# Antibody swaps against a Marinomonas sugar epimerase/dehydratase

The target is a nucleoside-diphosphate sugar epimerase/dehydratase from Marinomonas.

Target sequence, possibly a single domain: MSIFRFVKYVITKTKMAHTHSSKKIIVNGVDYPSFNLASELQRSGDYDIIAFIDEEPWSNKTELLGATLHYPSDISALIYRYDVDAVITFDQTPPFFSAPLLKEINDTKASLVSLNKDDTLKKHLNAITSKLTQDSG

Starting antibody Fv, numbered sequentially along each chain: VH: EVQLVESGGGLVQPGGSLRLSCAASGFDINFYDTHWVRKAPGKGLEWVARINLNLGFIRYADSVKGRFTISADTSKNTAYLQMNSLRAEDTAVYYCSREGDWDSGGLDYWGQGTLVTVSS VL: DIQMTQSPSSLSASVGDRVTITCRASQDIRDYLAWYQEKPGKAPKLLIYSASNLQSGVPSRFSGSRSGTDFTLTISSLQPEDFATYYCQQTLYSRWTFGQGTKVEIK

Modelled complex:
């Protein structure tokens, strides 16, 4: 208990100092894997969730983890509005991006990070952390 | 009905400080970006700062970055602009405004403004 | 930051005239452009959002259009209450910028 508390305190303090340059992300999807990934990224203190993407009109403009749900068509404008660093999506999992939407995203500075839906949460976290933090230098 | 009311303007010497308040009613500031915009005598509108409270997202115009701080107190439904190291060119009427729904864009509601005069 | 260039800086017109004001963005802003009306002693008022959409309560004589990075505000038949200064503003990026304004004066 105490050792875990001490290690968590040191990690949290380091991540809070890193939070001044935290990465801004959009998460494509609102299913359980997407929620779990976003929750863990937010809890680390190194990431800000700008928006979740969902196609259903009933959920649009609702909140999840303090971020608003948006249509896929909003992604590129959100990237510009909030200086988003990455869009996280799961392979073969809706919402699917049309070719025009993919071009819009690729024309921005944000990275499109595609994750294998069958990988573990730990692998997903490591893939995102490796890709986004190693280039912030 | 949506209202924004600015206060805290006044006369201050160069190098001084002021804190402006923007009291919102008729909506929750957690759900809309709040902006500060100013209009100096004989000049046009200049965007100053924005805050999204839920996202913790803040941006400033280059002209005020490092001297001004935007913040809010959700329990009072009020946004603030702390202005430090004031200069004569900061003399303006300061407006707070609300960014409309995400898909509409633009500043759909404005306060009546508060005058800040920076003069020796 | 993106620059927004309005023309003309001022114009004189009579009641009933068709008035056109242009705004050019220094780079592509898609349809993320707003138009505002400002009268002395009053806060600005949003007229047009997303380049061409009329804000609720704004008279239909106001319209907006876009061609590439060029944007136009049109008043089809100028009314006495329309004598004001008009501003465009890009709303795409995180830091917003206004045009320098166009003053519409009575002739």
């Amino acid at each position: 208990m105490s050792i875990f508390r001490f290690v968590k305190y040191v990690i949290t303090k380091t991540k809070m100092a890193h939070t001044h340059s935290s990465k801004k992300i959009i998460v494509n999807g609102v299913d359980y894997p997407s929620f779990n990934l976003a929750s863990e990224l937010q809890r680390s203190g190194d990431y800000d969730i700008i928006a979740f993407i969902d196609e259903e009109p009933w959920s649009n403009k609702t909140e999840l983890l303090g971020a608003t749900l948006h249509y896929p068509s909003d992604i590129s404008a959100l990237i510009y509005r909030y200086d988003v660093d990455a869009v996280i999506t799961f392979d073969q999992t809706p919402p699917f991006f049309s070719a025009p939407l993919l071009k819009e995203i690729n024309d921005t500075k944000a990275s499109l990070v595609s994750l294998n839906k069958d990988d573990t949460l730990k692998k997903h976290l490591n893939a995102i952390t490796s890709k986004l933090t190693q280039d912030s230098g | 009905e949506v209202q924004l009311v600015e206060s805290g303007g006044g006369l201050v010497q160069p190098g001084g400080s002021l804190r402006l308040s923007c009291a919102a009613s008729g909506f929750d500031i957690n759900f809309y970006d709040t902006h500060w915009v100013r209009k100096a005598p004989g000049k046009g509108l200049e965007w100053v700062a924005r805050i999204n409270l839920n996202l913790g997202f803040i941006r400033y115009a280059d002209s005020v970055k490092g001297r001004f701080t935007i913040s809010a107190d959700t329990s009072k439904n009020t946004a603030y602009l702390q202005m430090n190291s004031l200069r004569a060119e900061d003399t303006a009427v300061y407006y707070c405004s609300r960014e409309g729904d995400w898909d509409s864009g633009g500043l759909d509601y404005w306060g009546q403004g508060t005058l800040v005069t920076v003069s020796s | 930051d993106i620059q927004m260039t309005q023309s003309p800086s001022s114009l004189s017109a009579s009641v009933g005239d068709r008035v056109t004001i242009t705004c050019r963005a220094s780079q592509d802003i898609r349809d993320y452009l707003a138009w505002y009306q400002e009268k002395p002693g009053k806060a600005p008022k949003l007229l047009i959002y997303s380049a061409s959409n009329l804000q609720s309560g704004v008279p239909s004589r106001f319209s907006g259009s876009r061609s590439g990075t060029d944007f136009t505000l049109t008043i089809s038949s100028l009314q006495p209450e329309d004598f004001a200064t008009y501003y465009c503003q890009q709303t795409l990026y995180s830091r917003w910028t206004f045009g320098q304004g166009t003053k519409v004066e009575i002739k």

Every structure and binding outcome described here is computed, not measured.

## Trial 1: VL Thr91Asp and Tyr93Trp

In CDR-L3, the backbone of VL Thr91 hydrogen-bonds to target Arg81, and VL Tyr93 rests against target Tyr80. Do these swaps sacrifice predicted binding strength?

Prediction: Yes, strength is sacrificed. The starting design remains the baseline.

Both contacts survive, but the antibody shifts. The added charge or the larger ring may be responsible; the trial cannot separate them.

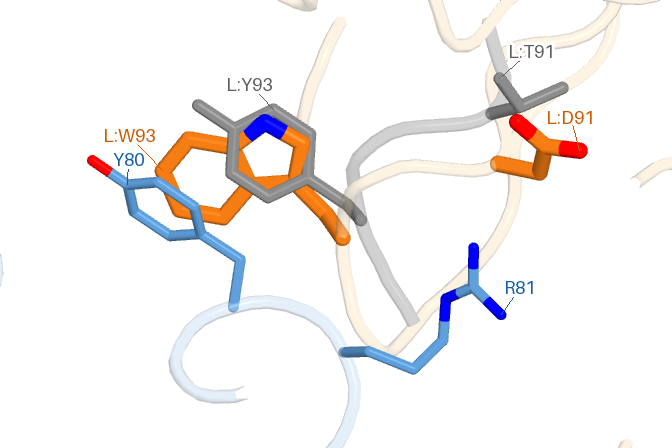
VL Thr91Asp and Tyr93Trp beside target Tyr80 and Arg81, with old side chains gray, new ones orange and target residues blue. Dashes in these pictures mark polar contacts in a single prediction; some don't hold up in repeat predictions, and the text doesn't count them.

## Trial 2: VH Asp33Leu

VH Asp33, in CDR-H1, grazes target Tyr82. Would the leucine variant be preferred over the baseline?

Prediction: No, the baseline is expected to bind far better and stays.

The variant cannot be placed reliably on the target. A small polar residue may matter here more than its slight contact suggests.

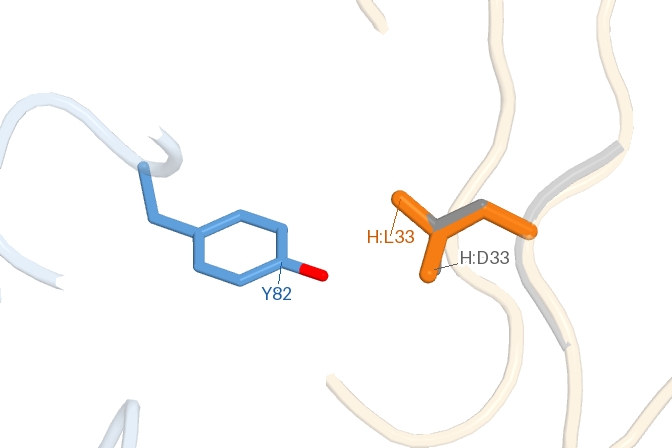
VH Asp33Leu overlaid on the baseline pose, near target Tyr82.

## Trial 3: VL Tyr32Phe

VL Tyr32, in CDR-L1, lies against target Ala77. Can removing its hydroxyl be regarded as beneficial?

Prediction: Yes, it is beneficial, and VL Phe32 joins the baseline.

The ring still meets target Ala77, so the hydroxyl appears dispensable against this small nonpolar residue. The contacts do not explain the gain.

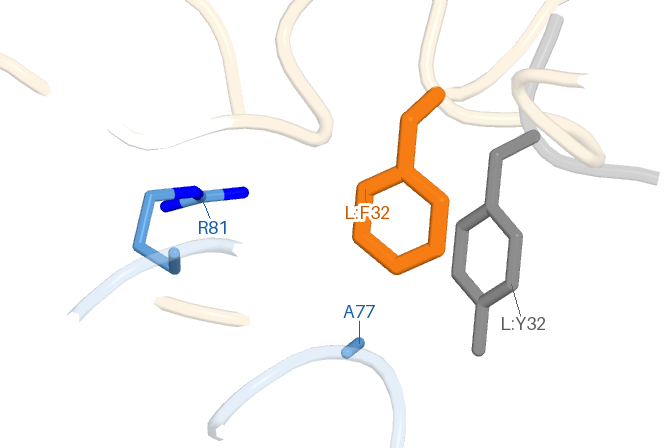
VL Tyr32Phe beside target Ala77 and Arg81.

## Trial 4: VH Leu55Arg

VH Leu55, in CDR-H2, nestles against target Ile50 and Tyr82. True or false: arginine here would favor binding.

Prediction: False; modelled binding is about the same, so leucine stays.

Arginine keeps both contacts and hydrogen-bonds to target His70. The pose shifts, with VH Phe31 meeting target Glu63 and VH Asp33 bonding to target Tyr82. The cost of partly burying a charge may offset these additions.

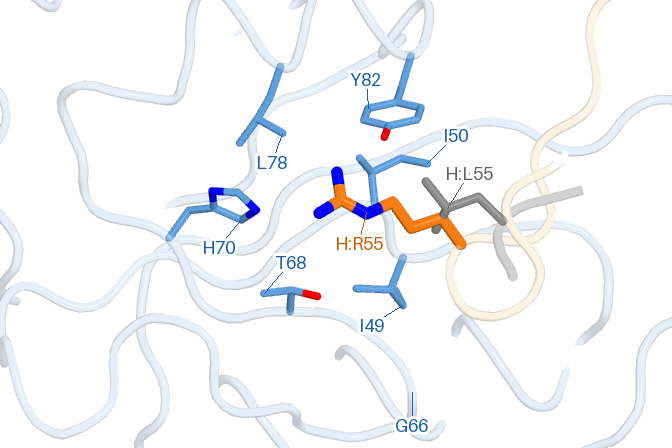
VH Leu55Arg among target Ile50, His70 and Tyr82.

## Trial 5: VH Phe57Met and Glu99Arg

VH Phe57, in CDR-H2, contacts target Lys24 and Tyr82, while VH Glu99, in CDR-H3, forms a salt bridge with target Arg81. How would you describe the impact of swapping both?

Prediction: Strongly negative, most likely. The baseline stands.

No dependable pose emerges. Turning the salt bridge into two facing positive charges is a plausible cause, though losing the aromatic ring may contribute.

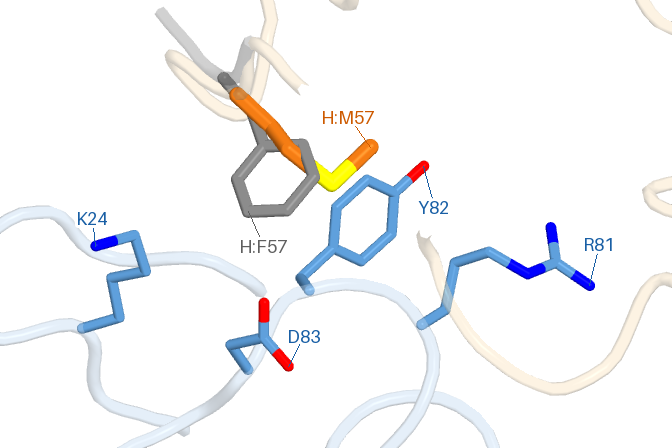
VH Phe57Met overlaid on the baseline pose, near target Lys24 and Tyr82.

## Trial 6: VH Arg50Gly

VH Arg50, in CDR-H2, sits close to another positive charge, target Arg81. Would glycine be a step backward?

Prediction: Yes, computed binding worsens, and arginine stays.

Glycine makes no lasting contact. Target Arg81 gains a salt bridge to VH Asp33 and contact with VL Trp96, but loses its bonds to the VL Thr91 and Leu92 backbones. VH Trp102 switches its hydrogen bond from target Asp74 to His70. Despite its charge, VH Arg50 may hold target Arg81 in a favorable position.

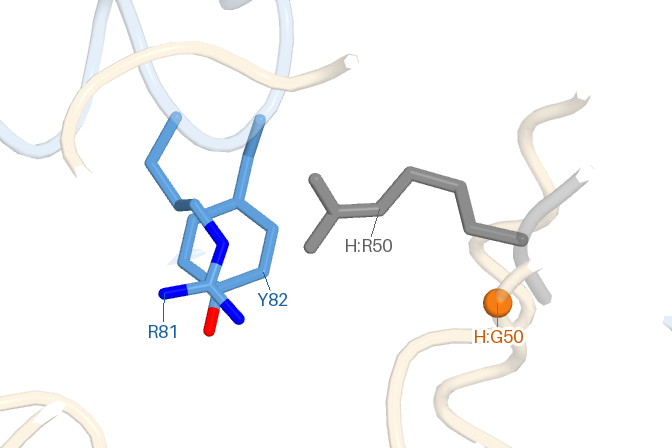
VH Arg50Gly beside target Arg81 and Tyr82.

## Trial 7: VH Glu99Gln and VL Ser94Thr

VH Glu99 pairs with target Arg81. VL Ser94, in CDR-L3, hydrogen-bonds to target Asp83 and, backbone to backbone, to target Tyr80. Do these swaps sacrifice predicted strength?

Prediction: Yes, a great deal. Neither is kept.

VH Gln99 only brushes target Arg81, and VL Thr94 leans on that residue without serine's bonds. The antibody shifts, VH Trp102 leaves target Leu78 and Arg81, and VL Leu92 loses a backbone bond to the latter. The lost charge pairing probably matters, but neither swap is isolated here.

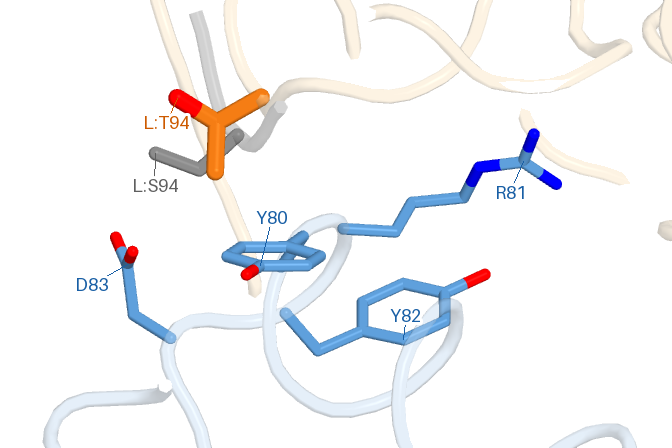
VL Ser94Thr beside target Tyr80, Arg81 and Asp83.

## Trial 8: VH Arg59Leu

VH Arg59, in CDR-H2, forms a salt bridge with target Asp83 while lying near the positive target Lys24. Would leucine be preferred?

Prediction: No, the baseline is expected to bind better and is retained.

Leucine scarcely reaches target Asp83, although VH Phe57 now touches it. The salt bridge seems to outweigh any repulsion from the lysine.

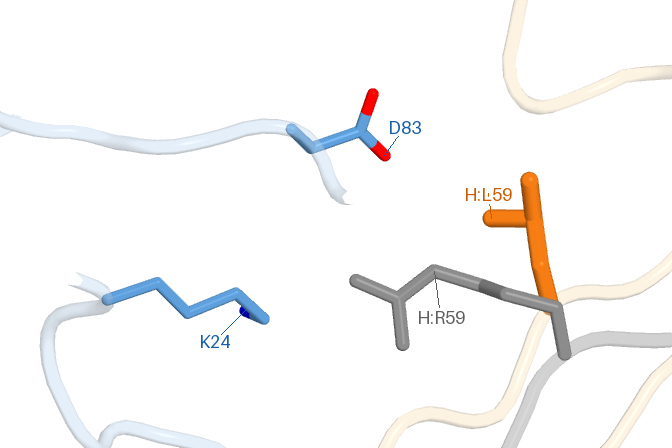
VH Arg59Leu near target Lys24 and Asp83.

## Trial 9: VH Gly56Asn

VH Gly56, in CDR-H2, makes only glancing contact with target Met16. Can asparagine here be regarded as beneficial?

Prediction: Yes, it benefits modelled binding and enters the baseline.

Asparagine rests against target Asp48 and hydrogen-bonds to it, while VH Asp33 gains a bond to target Tyr82. The amide likely helps by reaching a polar partner that glycine cannot.

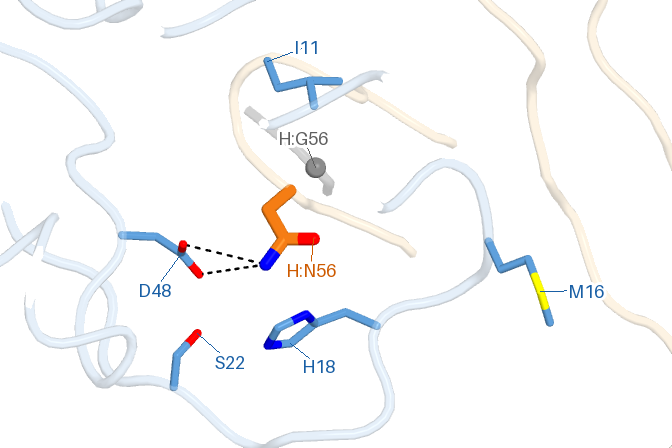
VH Gly56Asn with target Met16, His18 and Asp48.

## Trial 10: VH Leu53Phe and VL Thr91Tyr

VH Leu53, in CDR-H2, skims target Lys15, and the VL Thr91 backbone bonds to target Arg81. True or false: these two aromatic swaps would favor binding.

Prediction: True. Both are carried forward.

VH Phe53 finds no consistent partner, and VL Tyr91 keeps the backbone bond. VH Arg50 now presses against target Arg81 and bonds to its backbone, and VH Leu55 reaches target Ala67, while VH Asn54 loses its bond to the target Gly66 backbone. The benefit may be indirect, and neither swap can take sole credit.

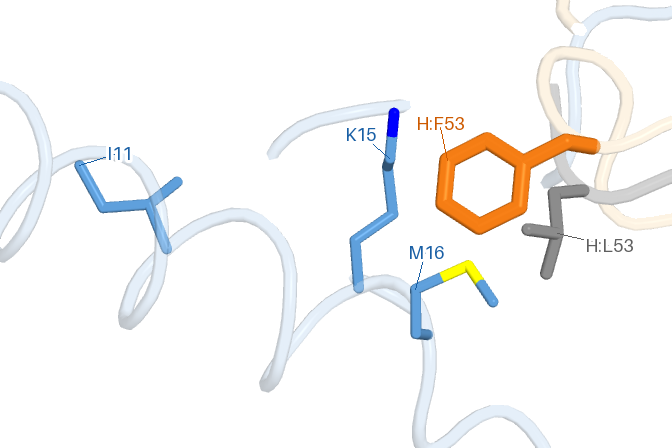
VH Leu53Phe near target Ile11, Lys15 and Met16.

## Trial 11: VH Trp102Tyr

VH Trp102, in CDR-H3, lies against target His70, Asp74, Ala77, Leu78 and Arg81, hydrogen-bonding to the aspartate. How would you describe the impact of tyrosine?

Prediction: Negative, most likely. Tryptophan stays.

Tyrosine loses target Asp74 but keeps the other neighbors. Packing also lapses at VH Asn56, VH Asp103 and VL Leu92, despite new contacts from VH Phe53 and Asn54. The larger indole, with its NH donor, probably fits this site better.

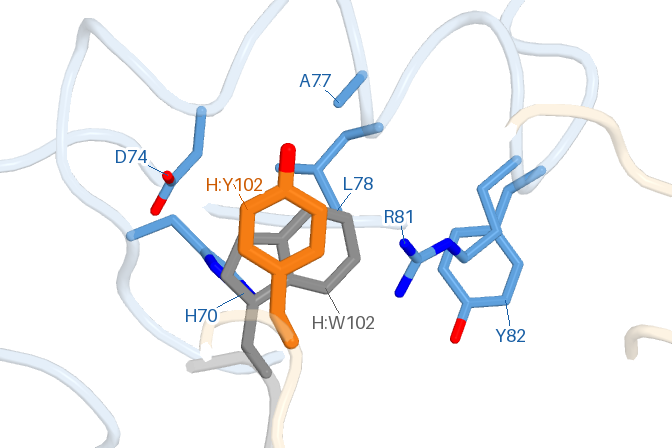
VH Trp102Tyr among target His70, Asp74, Ala77, Leu78 and Arg81.

## Trial 12: VL Phe32Tyr

VL Phe32 sits against target Ala77. Would restoring its hydroxyl be a step backward?

Prediction: No, more like standing still. The baseline keeps phenylalanine.

Tyrosine makes the same contact, and VH Phe53 now touches target Lys15. Phenylalanine's earlier advantage apparently depends on the surrounding design.

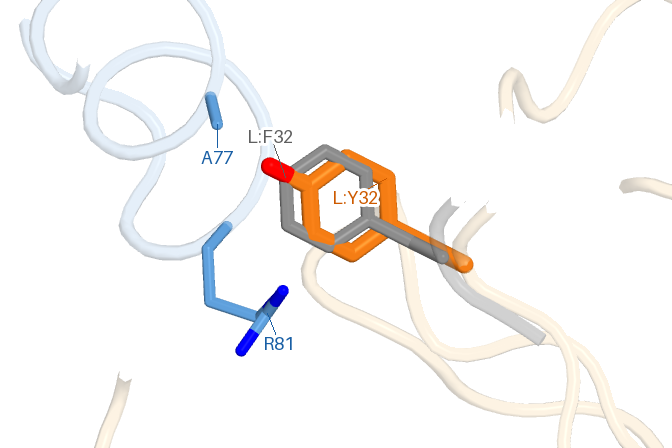
VL Phe32Tyr beside target Ala77 and Arg81.

## Trial 13: VH Phe57Ile

The VH Phe57 ring contacts target Lys24 and Tyr82. Does isoleucine sacrifice predicted strength?

Prediction: Yes, strength is sacrificed, so the ring stays.

Isoleucine keeps both partners and adds target Ile50, but the pose moves. VH Asp33 loses its bond to target Tyr82, and VH Leu55 leaves target Ala67. A flat ring may seat this loop better than a branched chain.

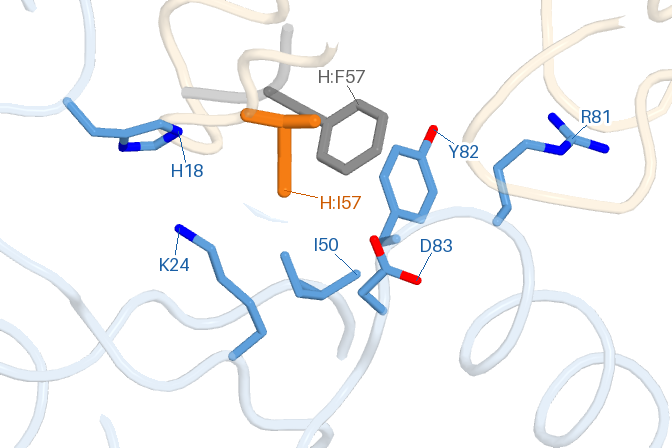
VH Phe57Ile among target Lys24, Ile50 and Tyr82.

## Trial 14: VL Ser94Thr

VL Ser94 bonds to target Asp83 and the target Tyr80 backbone. Would threonine, now on its own, be preferred?

Prediction: No, the baseline is computed to bind better, and serine stays.

Threonine keeps the backbone bond and touches target Arg81, Tyr82 and Asp83, but no longer hydrogen-bonds to the aspartate. VH Asn54 regains its bond to target Gly66. The extra methyl may crowd the site, so this swap could explain part of the loss in Trial 7.

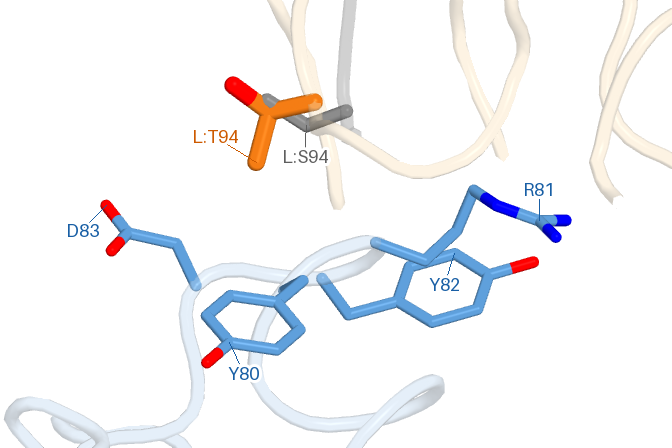
VL Ser94Thr beside target Tyr80, Arg81, Tyr82 and Asp83.

## What this target wants

The best design carries VH Leu53Phe and Gly56Asn with VL Tyr32Phe and Thr91Tyr. It is predicted to bind far better than the start, through a confidently modelled interface.

Final sequence: VH: EVQLVESGGGLVQPGGSLRLSCAASGFDINFYDTHWVRKAPGKGLEWVARINFNLNFIRYADSVKGRFTISADTSKNTAYLQMNSLRAEDTAVYYCSREGDWDSGGLDYWGQGTLVTVSS VL: DIQMTQSPSSLSASVGDRVTITCRASQDIRDFLAWYQEKPGKAPKLLIYSASNLQSGVPSRFSGSRSGTDFTLTISSLQPEDFATYYCQQYLYSRWTFGQGTKVEIK

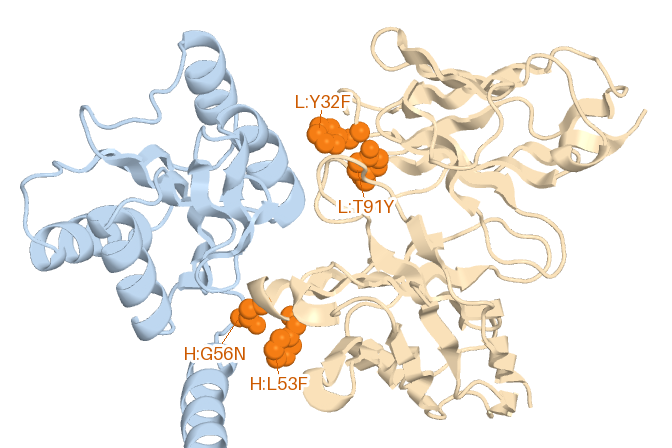
The final complex, with the target pale blue, the binder pale orange and the changed side chains as orange spheres.

The predictions favor surrounding target Arg81 with an acid at VH 99, arginine at VH 50 and the CDR-L3 backbone. They favor tryptophan at VH 102 against the helix bearing target Asp74 and Leu78, and phenylalanine at VH 57 against target Lys24 and Tyr82. Target Asp83 suits arginine at VH 59 and serine at VL 94, while target Asp48 suits asparagine at VH 56. There is some latitude at VH 55 and VL 32.

The predictions argue against leucine at VH 33 or 59, shrinking VH Trp102, enlarging VL Ser94, and removing an arginine merely because a like charge is nearby. Losing the acid at VH 99 also looks risky, although it is tested only alongside other swaps.